# A nanobody against a bacterial methyltransferase domain

The nanobody covered a mostly helical surface, with a hydrophobic patch beside an acidic one and a proline-rich loop at the edge. This surface belonged to a bacterial methylated-DNA-[protein]-cysteine S-methyltransferase DNA binding domain-containing protein. All structures and binding effects described here came from computation rather than experiment.

Target sequence: MADFTNAYWIVFMTRLPFTDLVIDLIKSIPAGKVATYGGIARMAGKSRGARQVAYILHSFSAKEGLPWHRVVNRAGCISLRPGFGYEEQKDRLISEGVVFDEKDTLDFGRFLWIPGPEECQETTPPRDITSCGGNDS

Starting nanobody: QLQLVESGGGLVQAGGSLRLSCTASGSPFLMGWFRQGPGKEREFVAVISTVTGRTYYVDSVKGRFTISRDNAKNTLYLQMNSLKSEDTAVYYCAASGPRNLQVLYWGKGTRVTVSS

Backbone model:
């Protein structure tokens, strides 16, 4: 019954709306770390939800006080255009200790948020379980 | 390793109240309750976000059960009011972290029996 455990976590995750999960995940990104639009979407249960995460950031950042500056694209770059938020996002990240190279790209090996192991206890899966600690963009 | 320990189960008359507790050894992203009645599959009861405190309930318990959390004590509560015989079950605390929401961590369960 490999689907038995999957059914339980699916029910657990789908009881919270995707938007609320995304907001909560973004609020959890530590200062000095970043996540990608796609990574947030995957953690919230949608493997192809990066554009929806971008819409949520646009719609809710001011209202919810989100650390919107900690979300970057999968290339490790800021997606906002110069004069339209790019400089503020970069300044905020630099103030938190993030470093950009000469191509305005940050190093995911140093700065990508990977939630700690204590937040993801190893479990005996019904069949197979993915261990915590994988990299996702 | 996230460990969850439930307490507070017992025998209670229909219409009565009971408060379940679950102490977590860490700081999960989501916490909630499931229950398994005699001869039934384990079912979702309620969930709370530890980040924002947002809550969600199965329809059959809305208005009667309240999930809450004491952040300082890493303790999850389920206040159960207006109990019915169909609420009789083993209640399980459950939790997940943000990195892998597909994995639920389980307590051992606490038995609630509602008598007429």
């Amino acid at each position: 019954m490999a689907d038995f455990t999957n059914a339980y976590w699916i029910v657990f995750m789908t009881r919270l709306p995707f938007t609320d999960l995304v907001i909560d995940l973004i609020k959890s990104i530590p200062a000095g770390k970043v996540a990608t639009y796609g990574g947030i979407a995957r953690m919230a249960g949608k493997s192809r939800g990066a554009r929806q995460v971008a819409y949520i950031l646009h719609s809710f950042s001011a209202k919810e006080g989100l650390p919107w500056h900690r979300v970057v694209n999968r290339a490790g770059c800021i997606s906002l255009r110069p004069g339209f938020g790019y400089e503020e996002q970069k300044d905020r990240l630099i103030s938190e200790g993030v470093v950009f190279d000469e191509k305005d790209t940050l190093d995911f090996g140093r700065f990508l948020w990977i939630p700690g192991p204590e937040e993801c206890q190893e479990t005996t899966p019904p069949r197979d379980i993915t261990s915590c600690g994988g990299n996702d963009s | 390793q996230l460990q969850l320990v439930e307490s507070g189960g017992g025998l209670v008359q229909a219409g009565g109240s009971l408060r379940l507790s679950c102490t977590a050894s860490g700081s999960p992203f989501l916490m909630g309750w499931f229950r398994q009645g005699p001869g039934k599959e384990r079912e979702f009861v309620a969930v709370i976000s530890t980040v924002t405190g947002r809550t969600y309930y199965v329809d059959s318990v809305k208005g009667r059960f309240t999930i809450s959390r004491d952040n300082a004590k890493n303790t999850l509560y389920l206040q159960m009011n207006s109990l019915k015989s169909e609420d009789t079950a083993v209640y399980y605390c459950a939790a997940s972290g943000p990195r892998n929401l597909q994995v639920l961590y389980w307590g051992k369960g606490t038995r609630v029996t509602v008598s007429s």

Binder residues L30, F34, F44, V47, L104 and W106 covered the hydrophobic patch around target Y8, W9, F12 and L16. The binder's second binding loop, CDR2, faced target D20, D24 and E64, while CDR3 reached target P115. Each variant was made from the baseline, the best design so far, and compared with it. All replacements were in the binder.

## The acidic patch and the CDR3 rim

S49N with Y105G made the modelled interaction much weaker. Binder S49 had hydrogen-bonded to target D24, whereas binder Y105 had no lasting contact. Asparagine may have fitted the serine's site poorly, or glycine may have loosened CDR3, but the variant could not be placed reliably enough to tell.

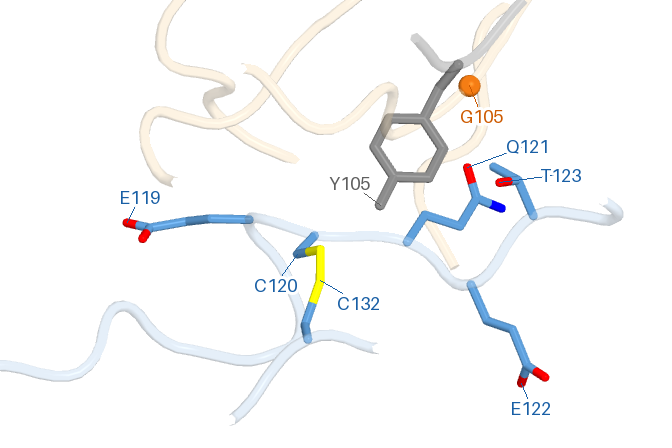
Y105G overlaid on the baseline pose near target E119, C120 and Q121, with the old side chain gray, the new residue orange and target residues blue. The close-ups each come from a single predicted structure, whose polar contacts are dashed; some don't hold up in repeat predictions, and the text doesn't count them.

Y56L and R99K left the nanobody far less likely to bind, by the model. Binder Y56 had rested against target L16 and P17 and hydrogen-bonded to D20, a bond that leucine's side chain cannot make. Lysine preserved the charge of binder R99, which had lain against target P115. The new contacts were uncertain.

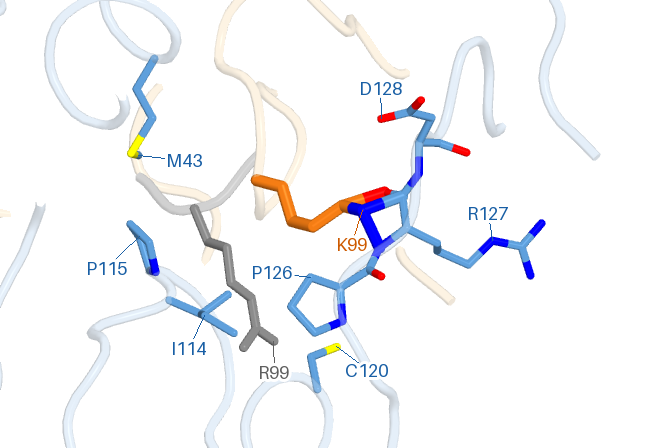
R99K near target M43, I114 and P115.

With S49K and Y56I, predicted binding fell sharply. This pair removed the hydroxyls that had bonded to target D24 and D20. Lysine might seem suited to an acidic patch, but its long chain probably could not reproduce serine's short reach. No dependable arrangement emerged to test that idea.

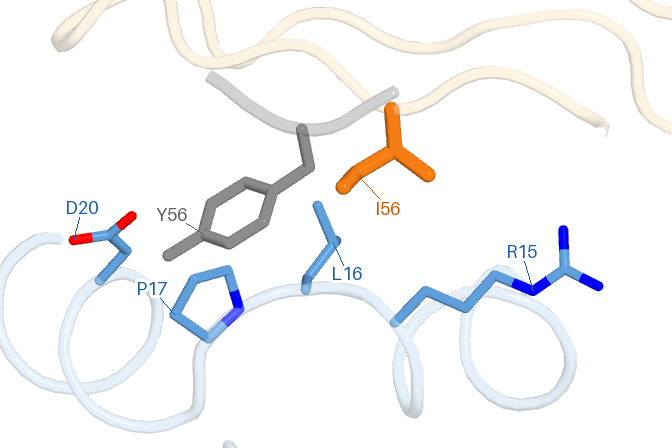
Y56I beside target R15, L16, P17 and D20.

P98S and Y105E greatly weakened the modelled interaction, leaving its geometry unresolved. Binder P98 had sat against target P115 and E119, while binder Y105 had no regular partner. Serine may have made CDR3 too flexible, or the added glutamate may have been repelled by the target loop's own glutamates.

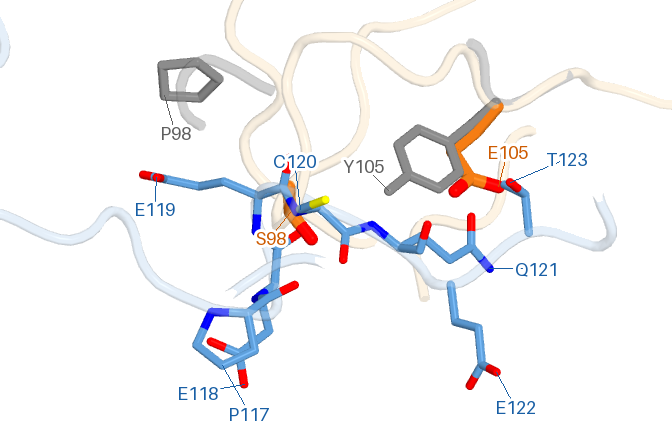
P98S and Y105E overlaid on the baseline pose near target E118, E119 and E122.

The variant carrying R54Q and N100H was much less likely to bind, by the model. Binder R54 had formed salt bridges with target D20, D24 and E64, whereas binder N100 made no consistent contact. Loss of charge pairing was the simplest inference, although the variant had no trustworthy placement.

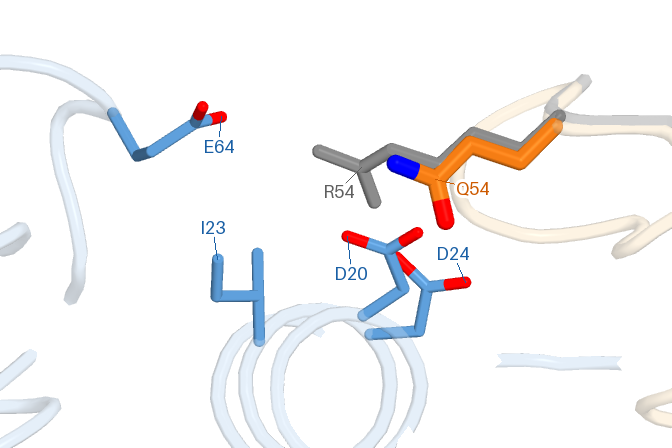
R54Q overlaid on the baseline pose among target D20, I23, D24 and E64.

S27E with S96P gave a far weaker predicted interaction. Binder S27, in CDR1, had only grazed target E119, and binder S96 had brushed target F12. Such faint contacts did not explain the result, and the new ones were unclear. Proline might have distorted the base of CDR3.

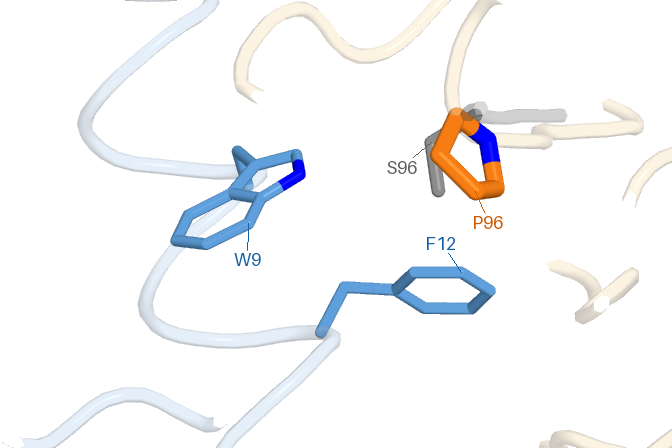
S96P near target W9 and F12.

After G97N and R99E, modelled binding was much weaker, with no settled orientation. Binder G97 had no persistent contact, but glycine permits turns that most residues resist. Replacing binder R99, beside target P115, also put a negative charge near an acidic stretch. Either effect could have contributed.

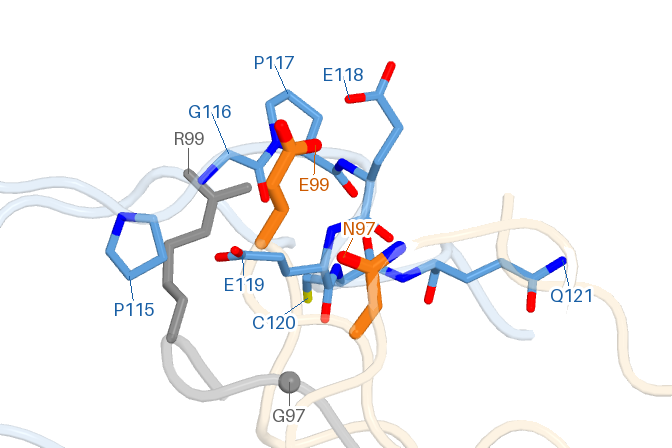
G97N and R99E overlaid on the baseline pose along target P115 to Q121.

## The hydrophobic patch and its borders

R54Y and L104S weakened the modelled interaction. Tyrosine could not supply the salt bridges of binder R54, and serine lacked the nonpolar bulk that binder L104 had pressed against target Y8, W9 and F12. Both patches probably suffered, though the new complex was too uncertain to show it.

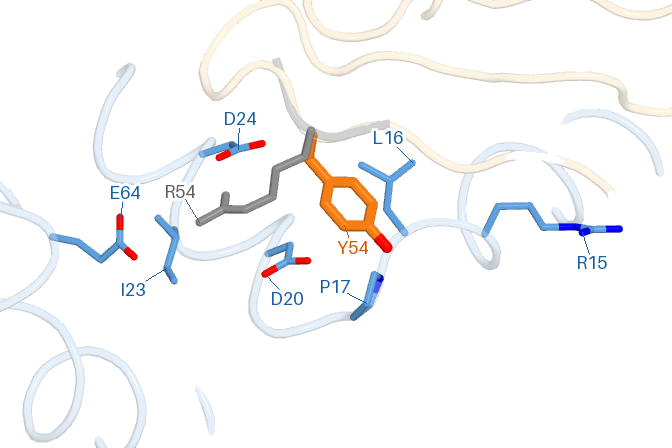
R54Y overlaid on the baseline pose near target D20, D24 and E64.

R99A with Q102G made binding less likely, by the model. The original side chains had lain against target P115 and W9, respectively. Trimming them may have reduced buried surface, and glycine may have slackened the loop. Where this variant sat remained doubtful.

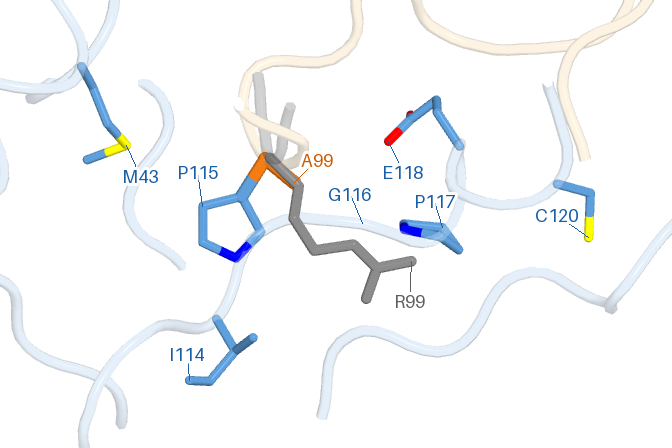
R99A near target M43, P115 and G116.

For F29Q and V103L, the predicted interaction was far weaker and its structure ill defined. Binder F29 had leaned on target D24 and L25, while binder V103 had no stable contact. Polar glutamine was plausibly a poorer partner for the target leucine than an aromatic ring.

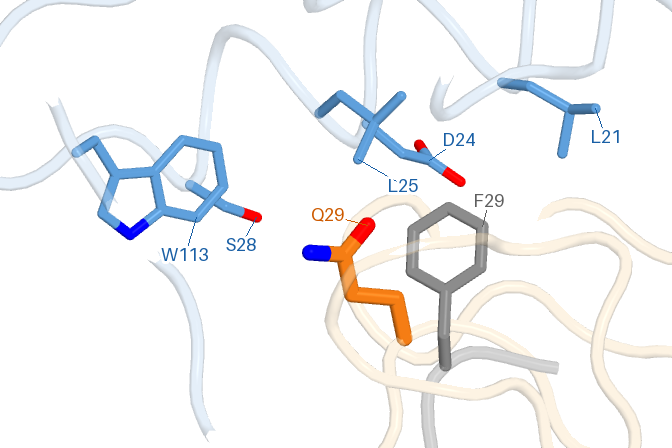
F29Q among target L21, D24, L25 and W113.

## Around CDR2 and the target's W9

Combining V47T and V51K sharply lowered the modelled likelihood of binding. Binder V47 had nestled against target F12 and L16, and binder V51 against target D24. Threonine may have brought a hydroxyl into a greasy site, and lysine may have been crowded despite its complementary charge. Neither could be located with confidence.

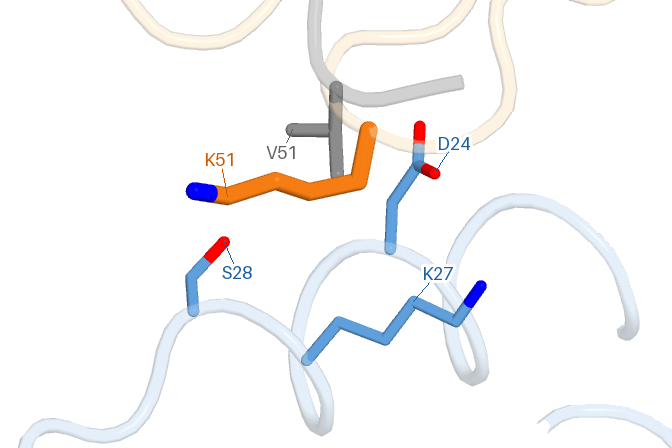
V51K near target D24, K27 and S28.

V51H and Q102F produced a much weaker computed interaction. Both put rings where smaller side chains had touched the target, at its D24 and W9 respectively. Crowding was possible, but without a credible structure the cause stayed open.

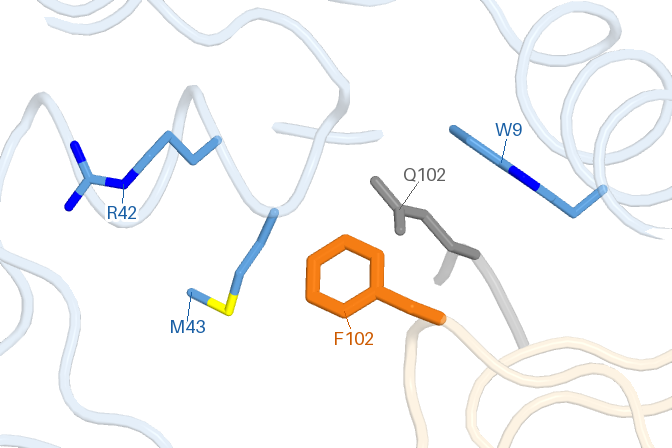
Q102F overlaid on the baseline pose near target W9, R42 and M43.

With M31W and Y56W, the modelled interaction became weaker. Binder M31 had skimmed target F12, and its replacement found no steady partner. Binder W56 met target L16 and L21, giving up the tyrosine's contact with target P17 and hydrogen bond to D20. The nanobody shifted, perhaps to accommodate the bulk: its L30 and V47 lost target L16, and its L104 lost target Y8. The starting design remained the baseline.

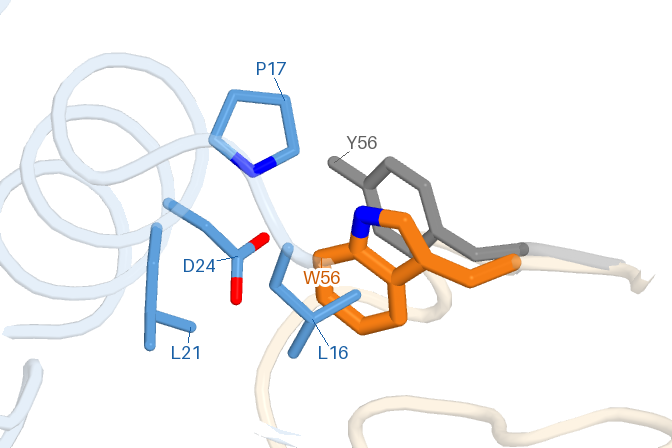
Y56W near target L16, P17, L21 and D24, with the old binder overlaid on the new pose.

T52S and Q102R strengthened the modelled interaction, and both were carried into a new baseline. Binder S52 kept the hydrogen bond to target D24 without threonine's additional packing, suggesting that the hydroxyl was the useful part. Binder R102 only grazed target W9, which glutamine had contacted more fully. These contacts did not explain the gain, and neither replacement was tested alone.

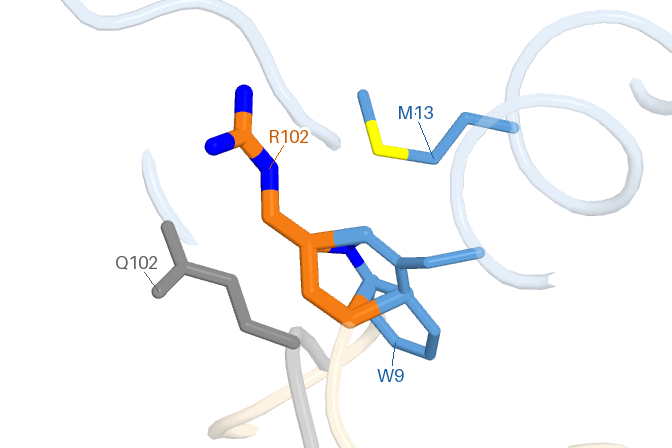
Q102R near target W9 and M13.

## The tip of CDR3 and the proline-rich loop

R99W and R102W made the nanobody less likely to bind, by the model, so the baseline stood. Binder W99 extended the arginine's contact with target P115 to G116 and P117, and binder W102 settled against target W9. As the nanobody moved, its P98 reached target L25, but its R54 lost the salt bridge to target E64. The extra packing may not have repaid that loss and the removal of positive charge.

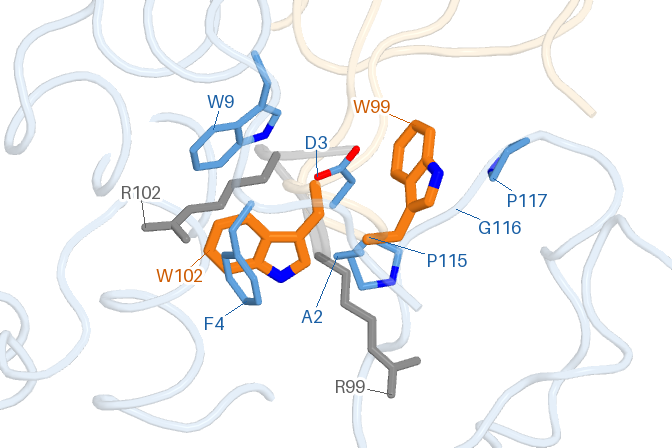
R99W and R102W with target W9, P115, G116 and P117.

P98L with R99S gave a stronger modelled interaction, and both were kept. In the baseline, binder P98 and R99 had each rested on target P115. The nanobody shifted, with its L98 now against target W113 as well as P115, and its S99 lightly touching target P115, G116 and E118. Leucine's nonpolar reach plausibly suited the tryptophan, and serine may have made room, but their contributions could not be separated.

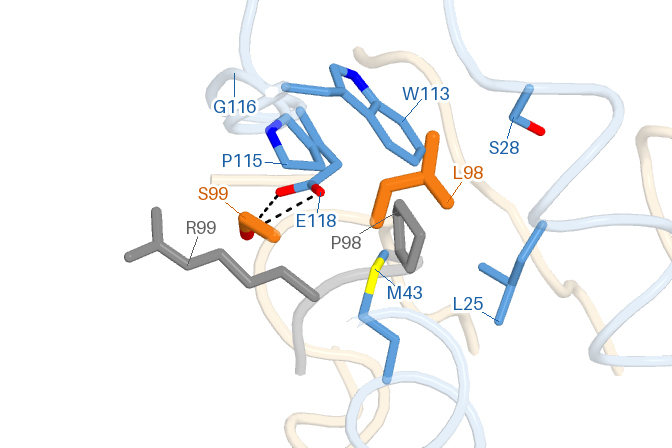
P98L and R99S near target W113, P115, G116 and E118.

## The whole interface

The best design overall carried T52S, P98L, R99S and Q102R. By the model it was far more likely to bind than the starting nanobody, although its interface was predicted with only moderate confidence.

Final nanobody: QLQLVESGGGLVQAGGSLRLSCTASGSPFLMGWFRQGPGKEREFVAVISTVSGRTYYVDSVKGRFTISRDNAKNTLYLQMNSLKSEDTAVYYCAASGLSNLRVLYWGKGTRVTVSS

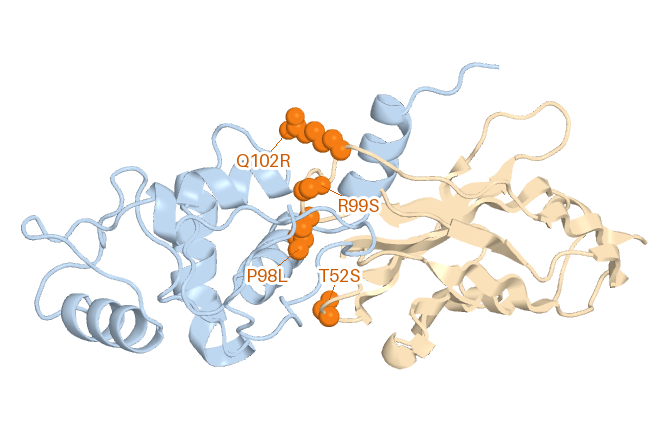
The whole final complex, with the target pale blue, the binder pale orange and the side chains changed by T52S, P98L, R99S and Q102R as orange spheres.

The predictions favored a binder that matched each patch chemically. Nonpolar and aromatic side chains at binder L30, F34, F44, V47, L104 and W106 covered the hydrophobic surface, with binder F29 on target L25. The acidic patch was best served by small hydroxyl-bearing residues at binder positions 49 and 52, a compact valine at 51, arginine at 54, and a tyrosine at 56 that both packed and hydrogen-bonded. In CDR3, the preferred combination was leucine at 98 against target W113 and P115, serine at 99, and arginine at 102, which lay against target W9 in the final complex.

The predictions disfavored variants that removed the hydroxyls or charge facing the acidic patch, made hydrophobic contacts on the helices polar, added glutamate near the target loop, or introduced bulky rings. Because replacements always came in pairs, these preferences were inferences for any single position.